The starting design is a nanobody modelled against a DUF982 domain-containing protein from the Rhizobium/Agrobacterium group. It sits across a largely helical face of the target and the neighbouring loops, making most of its contacts through CDR2 and CDR3. All structures and binding outcomes here are computed, not measured.

Target sequence: MQRLGVMDWHRSEDFAPLMLVMSGKEEHRLVTSLREIAEALIVAWPTDDGEEYMAAVKICLDAIYGNIPAKAARAALIRAAEEAGIPVITVVH

Starting nanobody: QLQLVESGGGLVQAGGSMRLSCAASRNILIAYLGWHRQAPGKQRELVAKILAEVTYYADSVKGRFTISRDNTKNTVYLQMNSLKVEDTAVYYCAARIASRRERYWGQGTQVTVSS

Here is the predicted structure of the unmutated complex.
């Protein structure tokens, strides 16, 4: 198992925000960081067995361990949300 | 193929503590790891799970149970404190390998909390 050399759970300025419309009750989850991606995937996701979901989890882990950019995990989250039927809103800032 | 082997279960008095271990048979290319439990006549329920350093706990165990992992040993732990009779169940370790749909389960370990 690789060690966490540089983990930047709180670096959100390199990560354009996303809004996930969860659960169909107009519940919104703002995602601005790798930590919030991980939280959405582990706490809030409606399923746990989609191909894009599993890819997003792997890509998120690779990003957390510093192997790939955080924007790759953001892109993977969008694909997982599309697979799960979760609307994604790009937050303008 | 991934095998998960739970250990550490047994009989404990209410208020006591117990630590469960789950050893994986190979290096875990892991999406996440977790613990579930099934009491007699009940459906299996999630107890705790961990993705990297992010943890989740069911409300019924929050503050009493702690999930952790030792990446050098490919082992996940569940520290159970302040045990209640209601915690009596078979505890199952679960793992999901990244990019794979299959979920792997251990065979379970019995935890019995006596009053």
């Amino acid at each position: 198992m690789q060690r966490l050399g540089v983990m930047d759970w709180h670096r959100s300025e390199d990560f354009a925000p996303l809004m996930l419309v969860m659960s169909g009750k107009e519940e919104h989850r703002l995602v601005t960081s790798l930590r919030e991606i991980a939280e959405a995937l582990i706490v809030a996701w409606p399923t746990d067995d989609g191909e894009e979901y599993m890819a997003a989890v792997k890509i998120c882990l690779d990003a957390i361990y510093g192997n790939i950019p955080a924007k790759a995990a953001r892109a993977a989250l969008i694909r997982a949300a599309e697979e799960a039927g979760i609307p994604v809103i790009t937050v303008v800032h | 193929q991934l095998q998960l082997v739970e250990s550490g279960g047994g009989l404990v008095q209410a208020g006591g503590s117990m630590r469960l271990s789950c050893a994986a048979s190979r290096n875990i290319l892991i999406a996440y790891l977790g613990w579930h439990r099934q009491a007699p006549g009940k459906q299996r329920e999630l107890v705790a799970k961990i993705l990297a350093e992010v943890t989740y706990y069911a409300d019924s165990v929050k503050g009493r149970f702690t999930i952790s992992r030792d990446n050098t040993k490919n082992t996940v732990y569940l520290q159970m404190n302040s045990l209640k009779v209601e915690d009596t169940a078979v505890y199952y370790c679960a793992a999901r390998i990244a990019s794979r749909r299959e979920r792997y389960w251990g065979q379970g370990t019995q935890v019995t909390v006596s009053s």

Residues are numbered sequentially along each chain, not by an antibody scheme. In the binder's CDR2, L51, A52, V54 and Y56 cover a mostly nonpolar surface that includes target W9, A38, I42, V43, L61 and I64. Binder K49 hydrogen-bonds to the backbone of target I42, and binder E53 to target W9. From CDR1, A31 rests on target V57. In CDR3, R96 and R103 form salt bridges with target D48, R101 hydrogen-bonds to the backbone of target D49, and A98 lies against target K58.

Each round makes one mutation in the parent, meaning the best design so far, and compares the two.

## Round 1: V54L

V54L is expected to make a weaker binder. The parent's valine nestles among target W9, A38 and E39, whereas the leucine variant cannot be placed reliably on the target. Leucine is also hydrophobic but reaches farther and branches differently, which suggests that shape matters here. The mutation is dropped.

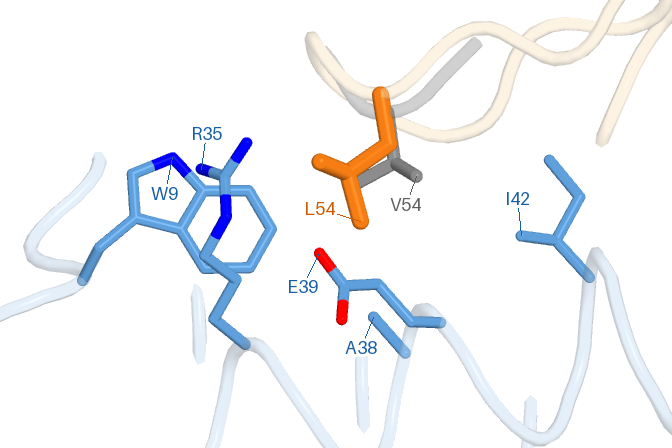
V54L, with the old side chain in gray, the new one in orange, and target W9, R35, A38, E39 and I42 in blue. In every panel, a dashed line is a polar contact in that particular model; some don't hold up in repeat predictions, and the text doesn't count them.

## Round 2: I97V

The predicted effect of I97V, in CDR3, is neutral, and the parent stays. Both side chains only graze target M54, so the missing methyl group probably contributes little. Binder L51 picks up a contact with target V57, without evident benefit.

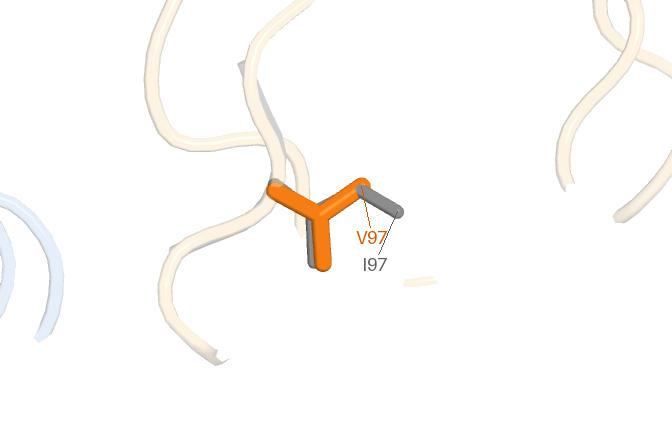
I97V, with no target residue close enough to be drawn.

## Round 3: A98S

A98S is about level with the parent by the score and is not kept. Serine lies against target K58 just as alanine does. The site seems to have room for a hydroxyl, but no new hydrogen bond to the target appears.

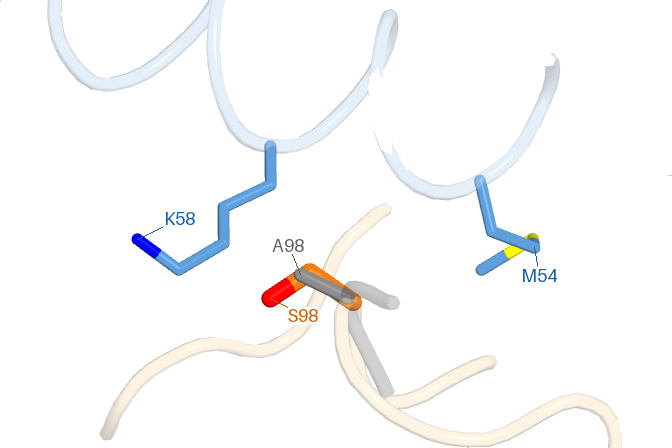
A98S beside target M54 and K58.

## Round 4: V54N

With V54N, the design is far less likely to bind, by the model, and is discarded. No dependable binding position replaces the one in which valine meets target W9, A38 and E39. Asparagine is close to valine in size, so the likely cost is burying a polar amide without suitable hydrogen-bond partners.

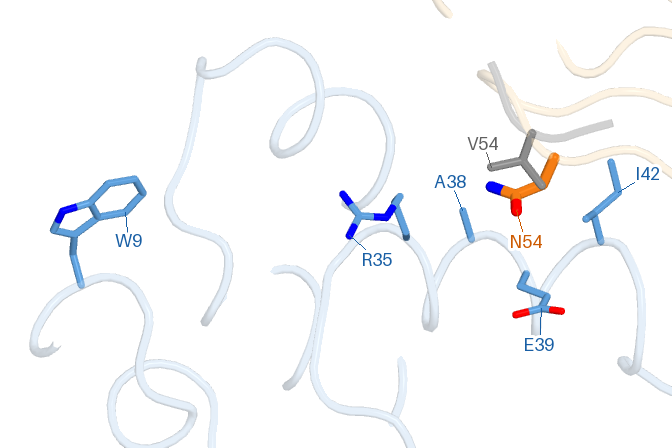
V54N among target W9, R35, A38, E39 and I42.

## Round 5: V54Y

V54Y is expected to hurt badly. Again the model cannot settle on a complex, so there are no new contacts to inspect. A plausible reading is that the aromatic ring is too bulky for the space between target W9, A38 and E39. Valine stays.

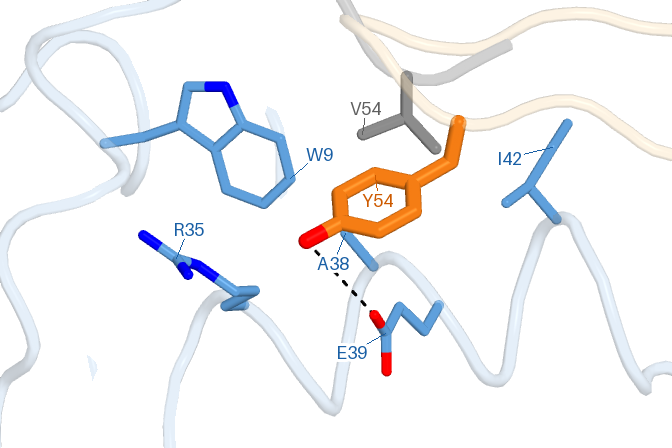
V54Y with target W9, R35, A38, E39 and I42 around it.

## Round 6: R101P

R101P is expected neither to help nor to hurt, leaving the parent in place. Proline gives up the hydrogen bond to the backbone of target D49 and finds no lasting contact of its own. Binder R96 also loses its packing against target D48. These interactions appear dispensable, a reminder that a modelled hydrogen bond need not contribute much.

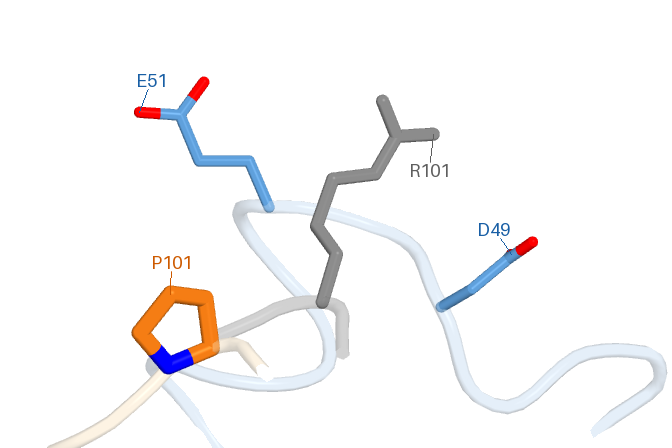
R101P near target D49 and E51.

## Round 7: L51A

The predicted effect of L51A is negative, so leucine is retained. In the parent it spans target A38, I42 and L61, while the alanine variant has no convincing placement. A lone methyl group probably leaves too much of this hydrophobic patch unfilled.

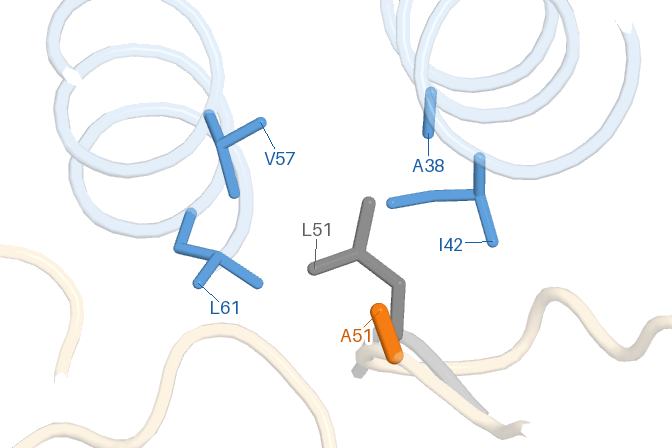
L51A facing target A38, I42, V57 and L61.

## Round 8: S99Q

By the model, S99Q in CDR3 is about as likely to bind as the parent, and it is not adopted. Serine only brushes target M54, A55 and K58, whereas the longer glutamine settles against K58. Binder L51 and V54 also gain contacts with target V57 and I42, respectively. Extra contacts do not automatically improve a prediction.

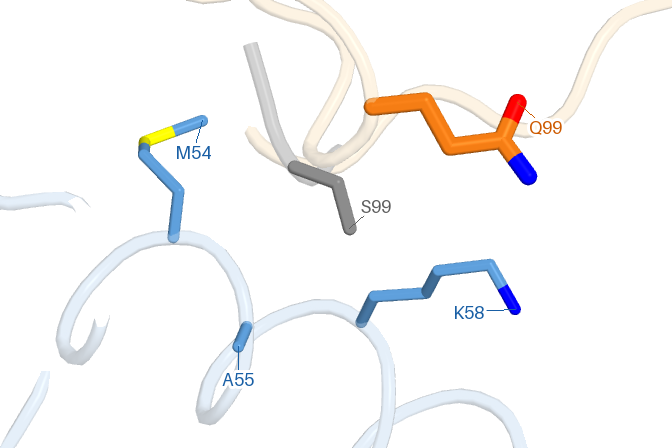
S99Q alongside target M54, A55 and K58.

## Round 9: R101F

R101F makes no appreciable difference by the score, and the parent stands. The hydrogen bond to target D49 gives way to a ring lying on target G50 and E51. Binder L51 gains target V57, while binder R96 loses packing with target D48. The changes may cancel, or may each matter little.

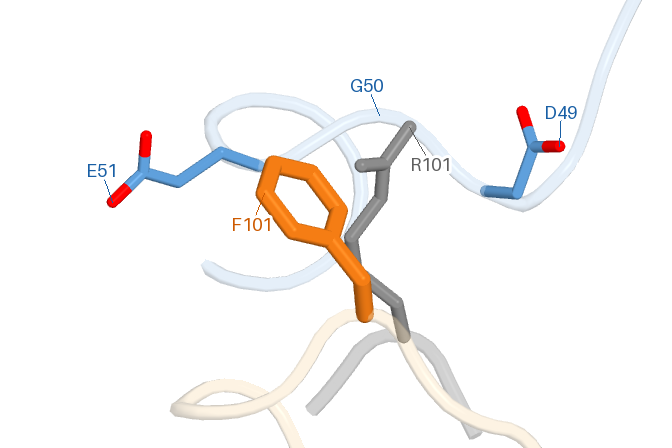
R101F next to target D49, G50 and E51.

## Round 10: R100Y

R100Y, in CDR3, is expected to bind about as well as the parent and is set aside. Arginine skims target M54, and tyrosine holds no consistent contact, so the ring apparently has no surface to cover. The contact between binder L51 and target V57 appears again.

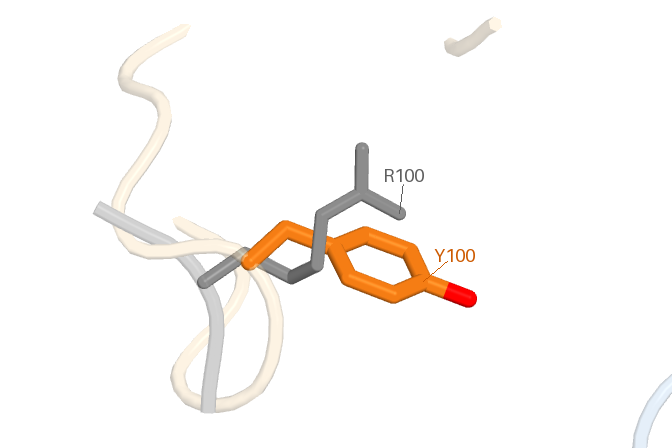
R100Y, with the old binder overlaid on the new pose and no target residue near enough to draw.

## Round 11: R101Y

For R101Y the predicted effect is neutral, so arginine remains. Tyrosine leans on target E51 instead of bonding to D49, and binder Y32 gains target I42. Binder E53 loses its hydrogen bond to target W9, and binder R96 its packing with target D48. With proline and both aromatics tolerated, position 101 looks permissive.

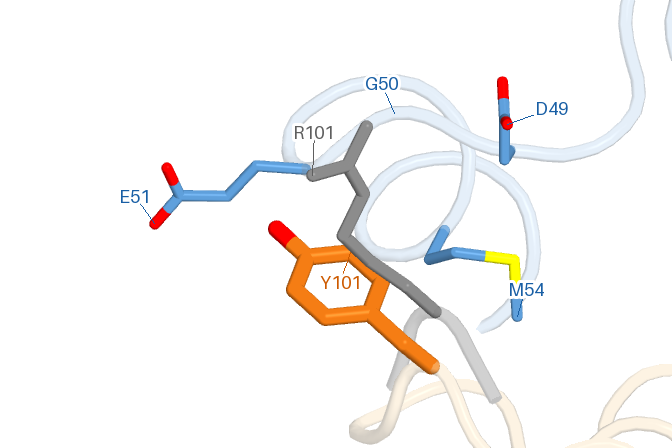
R101Y near target D49, G50, E51 and M54.

## Round 12: E53F

E53F roughly ties with the parent by the score and is not carried forward. Glutamate touches target M7 and hydrogen-bonds to W9, while phenylalanine simply rests against W9. Binder R101 also gains target M54. Nonpolar contact with the tryptophan may substitute for the polar one.

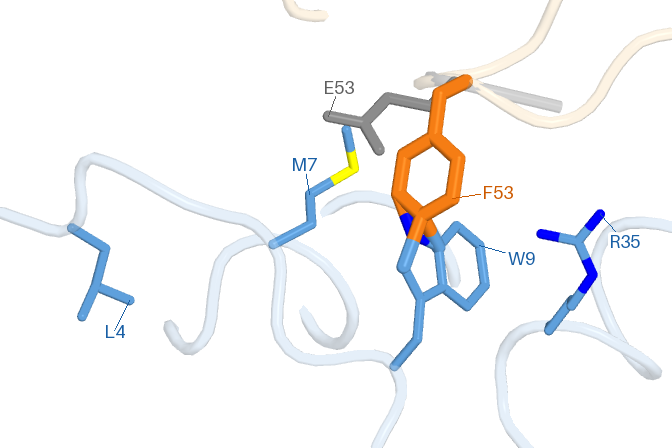
E53F with target L4, M7, W9 and R35.

## Round 13: R100E

R100E is expected to give a stronger binder, and this variant becomes the parent. Glutamate, like arginine, makes only glancing contact with target M54. Binder L51 gains target V57 and binder R101 gains target M54, but both contacts also occur in neutral rounds, so they do not readily explain the result. Reversing a charge might ease repulsion within the arginine-rich CDR3 more than the uncharged tyrosine does, though this is conjecture.

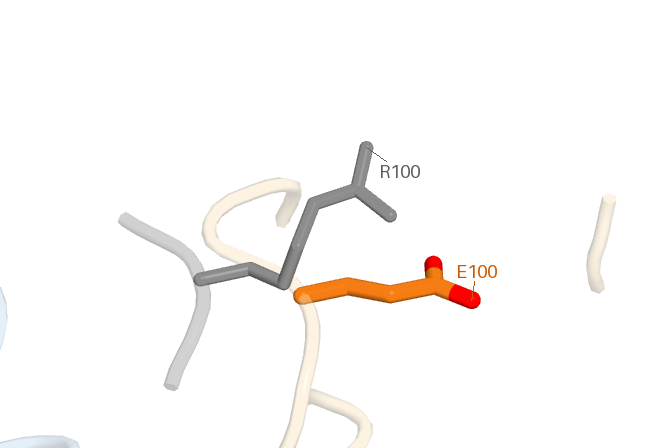
R100E, with no target residue within drawing distance.

## Round 14: A52V

A52V leaves the new parent about equally likely to bind, by the model, and is not kept. Alanine here contacts target M7 and W9, and valine keeps both while reaching I64. There seems to be space for a slightly larger nonpolar group, but little reward for it.

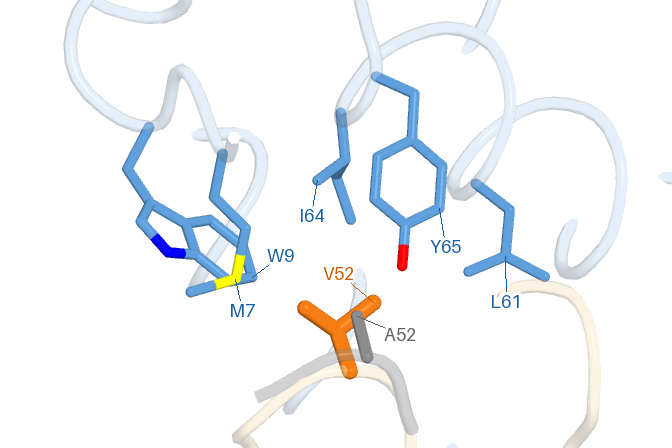
A52V among target M7, W9, L61, I64 and Y65.

## Round 15: S99G

S99G is superior by the score and joins R100E in the parent. The serine it replaces has no persistent target contact, and glycine only grazes target M54 and K58. Binder Y32 gains target I42, as it does in the neutral R101Y. Since direct contacts explain little, the benefit may come from the backbone: glycine allows loop conformations that serine and glutamine disfavor.

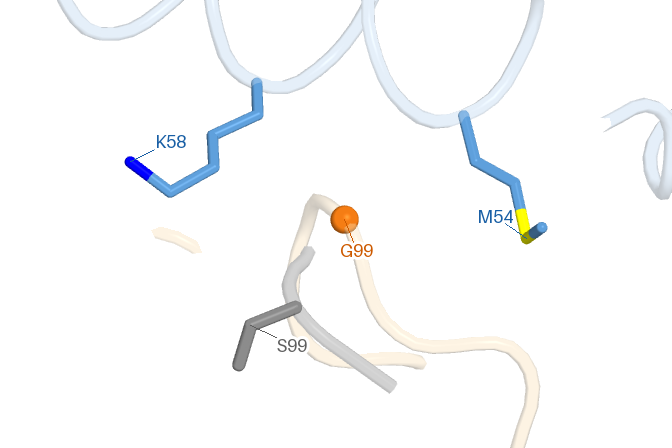
S99G beside target M54 and K58.

## Round 16: Y32M

Y32M, in CDR1, is expected to help, and it too is carried forward. Tyrosine lies against target I42, whereas methionine contacts target V57. Binder L29 also gains target L4 and G5, and binder L51 gains target A38. A flexible, nonpolar side chain may fit this hydrophobic surface better than a rigid ring, letting nearby residues settle closer.

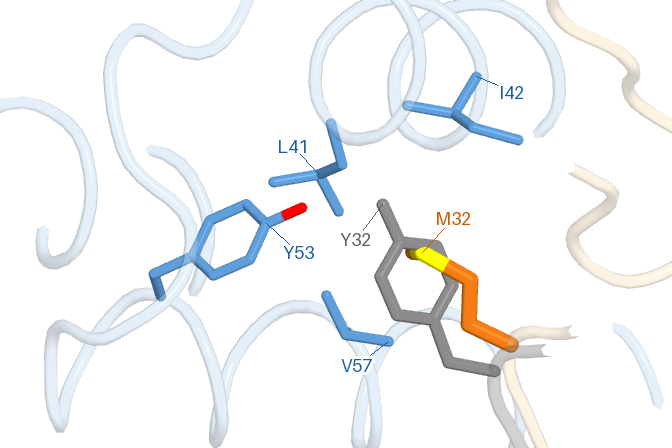
Y32M facing target L41, I42, Y53 and V57.

## Round 17: L51I

L51I is inferior to the parent by the score and is rejected. Leucine reaches target A38, V57 and L61, while isoleucine keeps L61 but exchanges the others for I42. The two side chains have the same size and differ in branching, so together with L51A this suggests that the patch needs leucine's shape as well as its bulk.

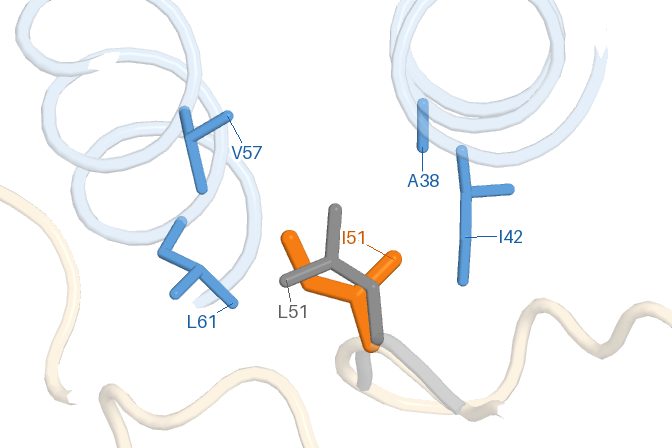
L51I against target A38, I42, V57 and L61.

## Round 18: K49F

K49F is expected to be a much weaker binder, and lysine stays. Phenylalanine touches target E39, I42 and V43 but cannot donate lysine's hydrogen bond to the I42 backbone. The wider interface shifts too: binder L29 loses target L4 and G5, and binder L51 loses target V57. New contacts from binder M32, R96 and R101 to target I42, D48 and D49, respectively, do not compensate. The lost hydrogen bond, the ring's bulk or both could be responsible.

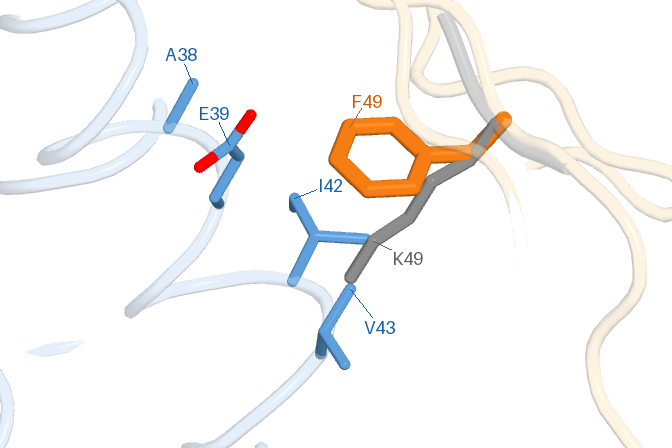
K49F near target A38, E39, I42 and V43, with the old binder overlaid on the new pose.

## The resulting design

The best design overall carries Y32M, S99G and R100E. It is far superior to the start by the score, and its interface is predicted with moderate confidence.

Final nanobody: QLQLVESGGGLVQAGGSMRLSCAASRNILIAMLGWHRQAPGKQRELVAKILAEVTYYADSVKGRFTISRDNTKNTVYLQMNSLKVEDTAVYYCAARIAGERERYWGQGTQVTVSS

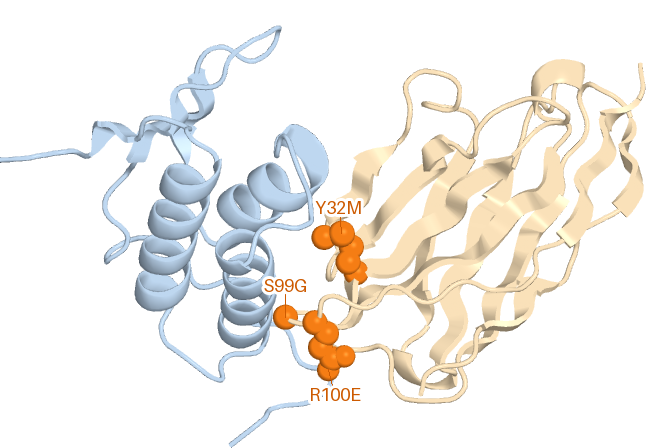
The whole final complex, with the target in pale blue, the binder in pale orange, and side chains that differ from the start as orange spheres.

The predictions favor a binder whose CDR2 closely fits the target's nonpolar helical face. That means a compact valine at 54 against target A38 and E39, a leucine at 51 across target A38, V57 and L61, and a lysine at 49 bonding to the backbone of target I42. Binder R96 and R103 keep their salt bridges to target D48, and binder L29 and I30 meet target Y65, though no round tests these positions.

Around that core, the model prefers a flexible, hydrophobic methionine at binder position 32, glycine at 99 and glutamate at 100, the last two despite having little contact with the target. Binder positions 52, 53, 97, 98 and 101 accept the substitutions tried without clear gain. The changes to avoid, by these predictions, are a larger or polar side chain at 54, a shortened or differently branched one at 51, and an aromatic ring in place of the lysine at 49.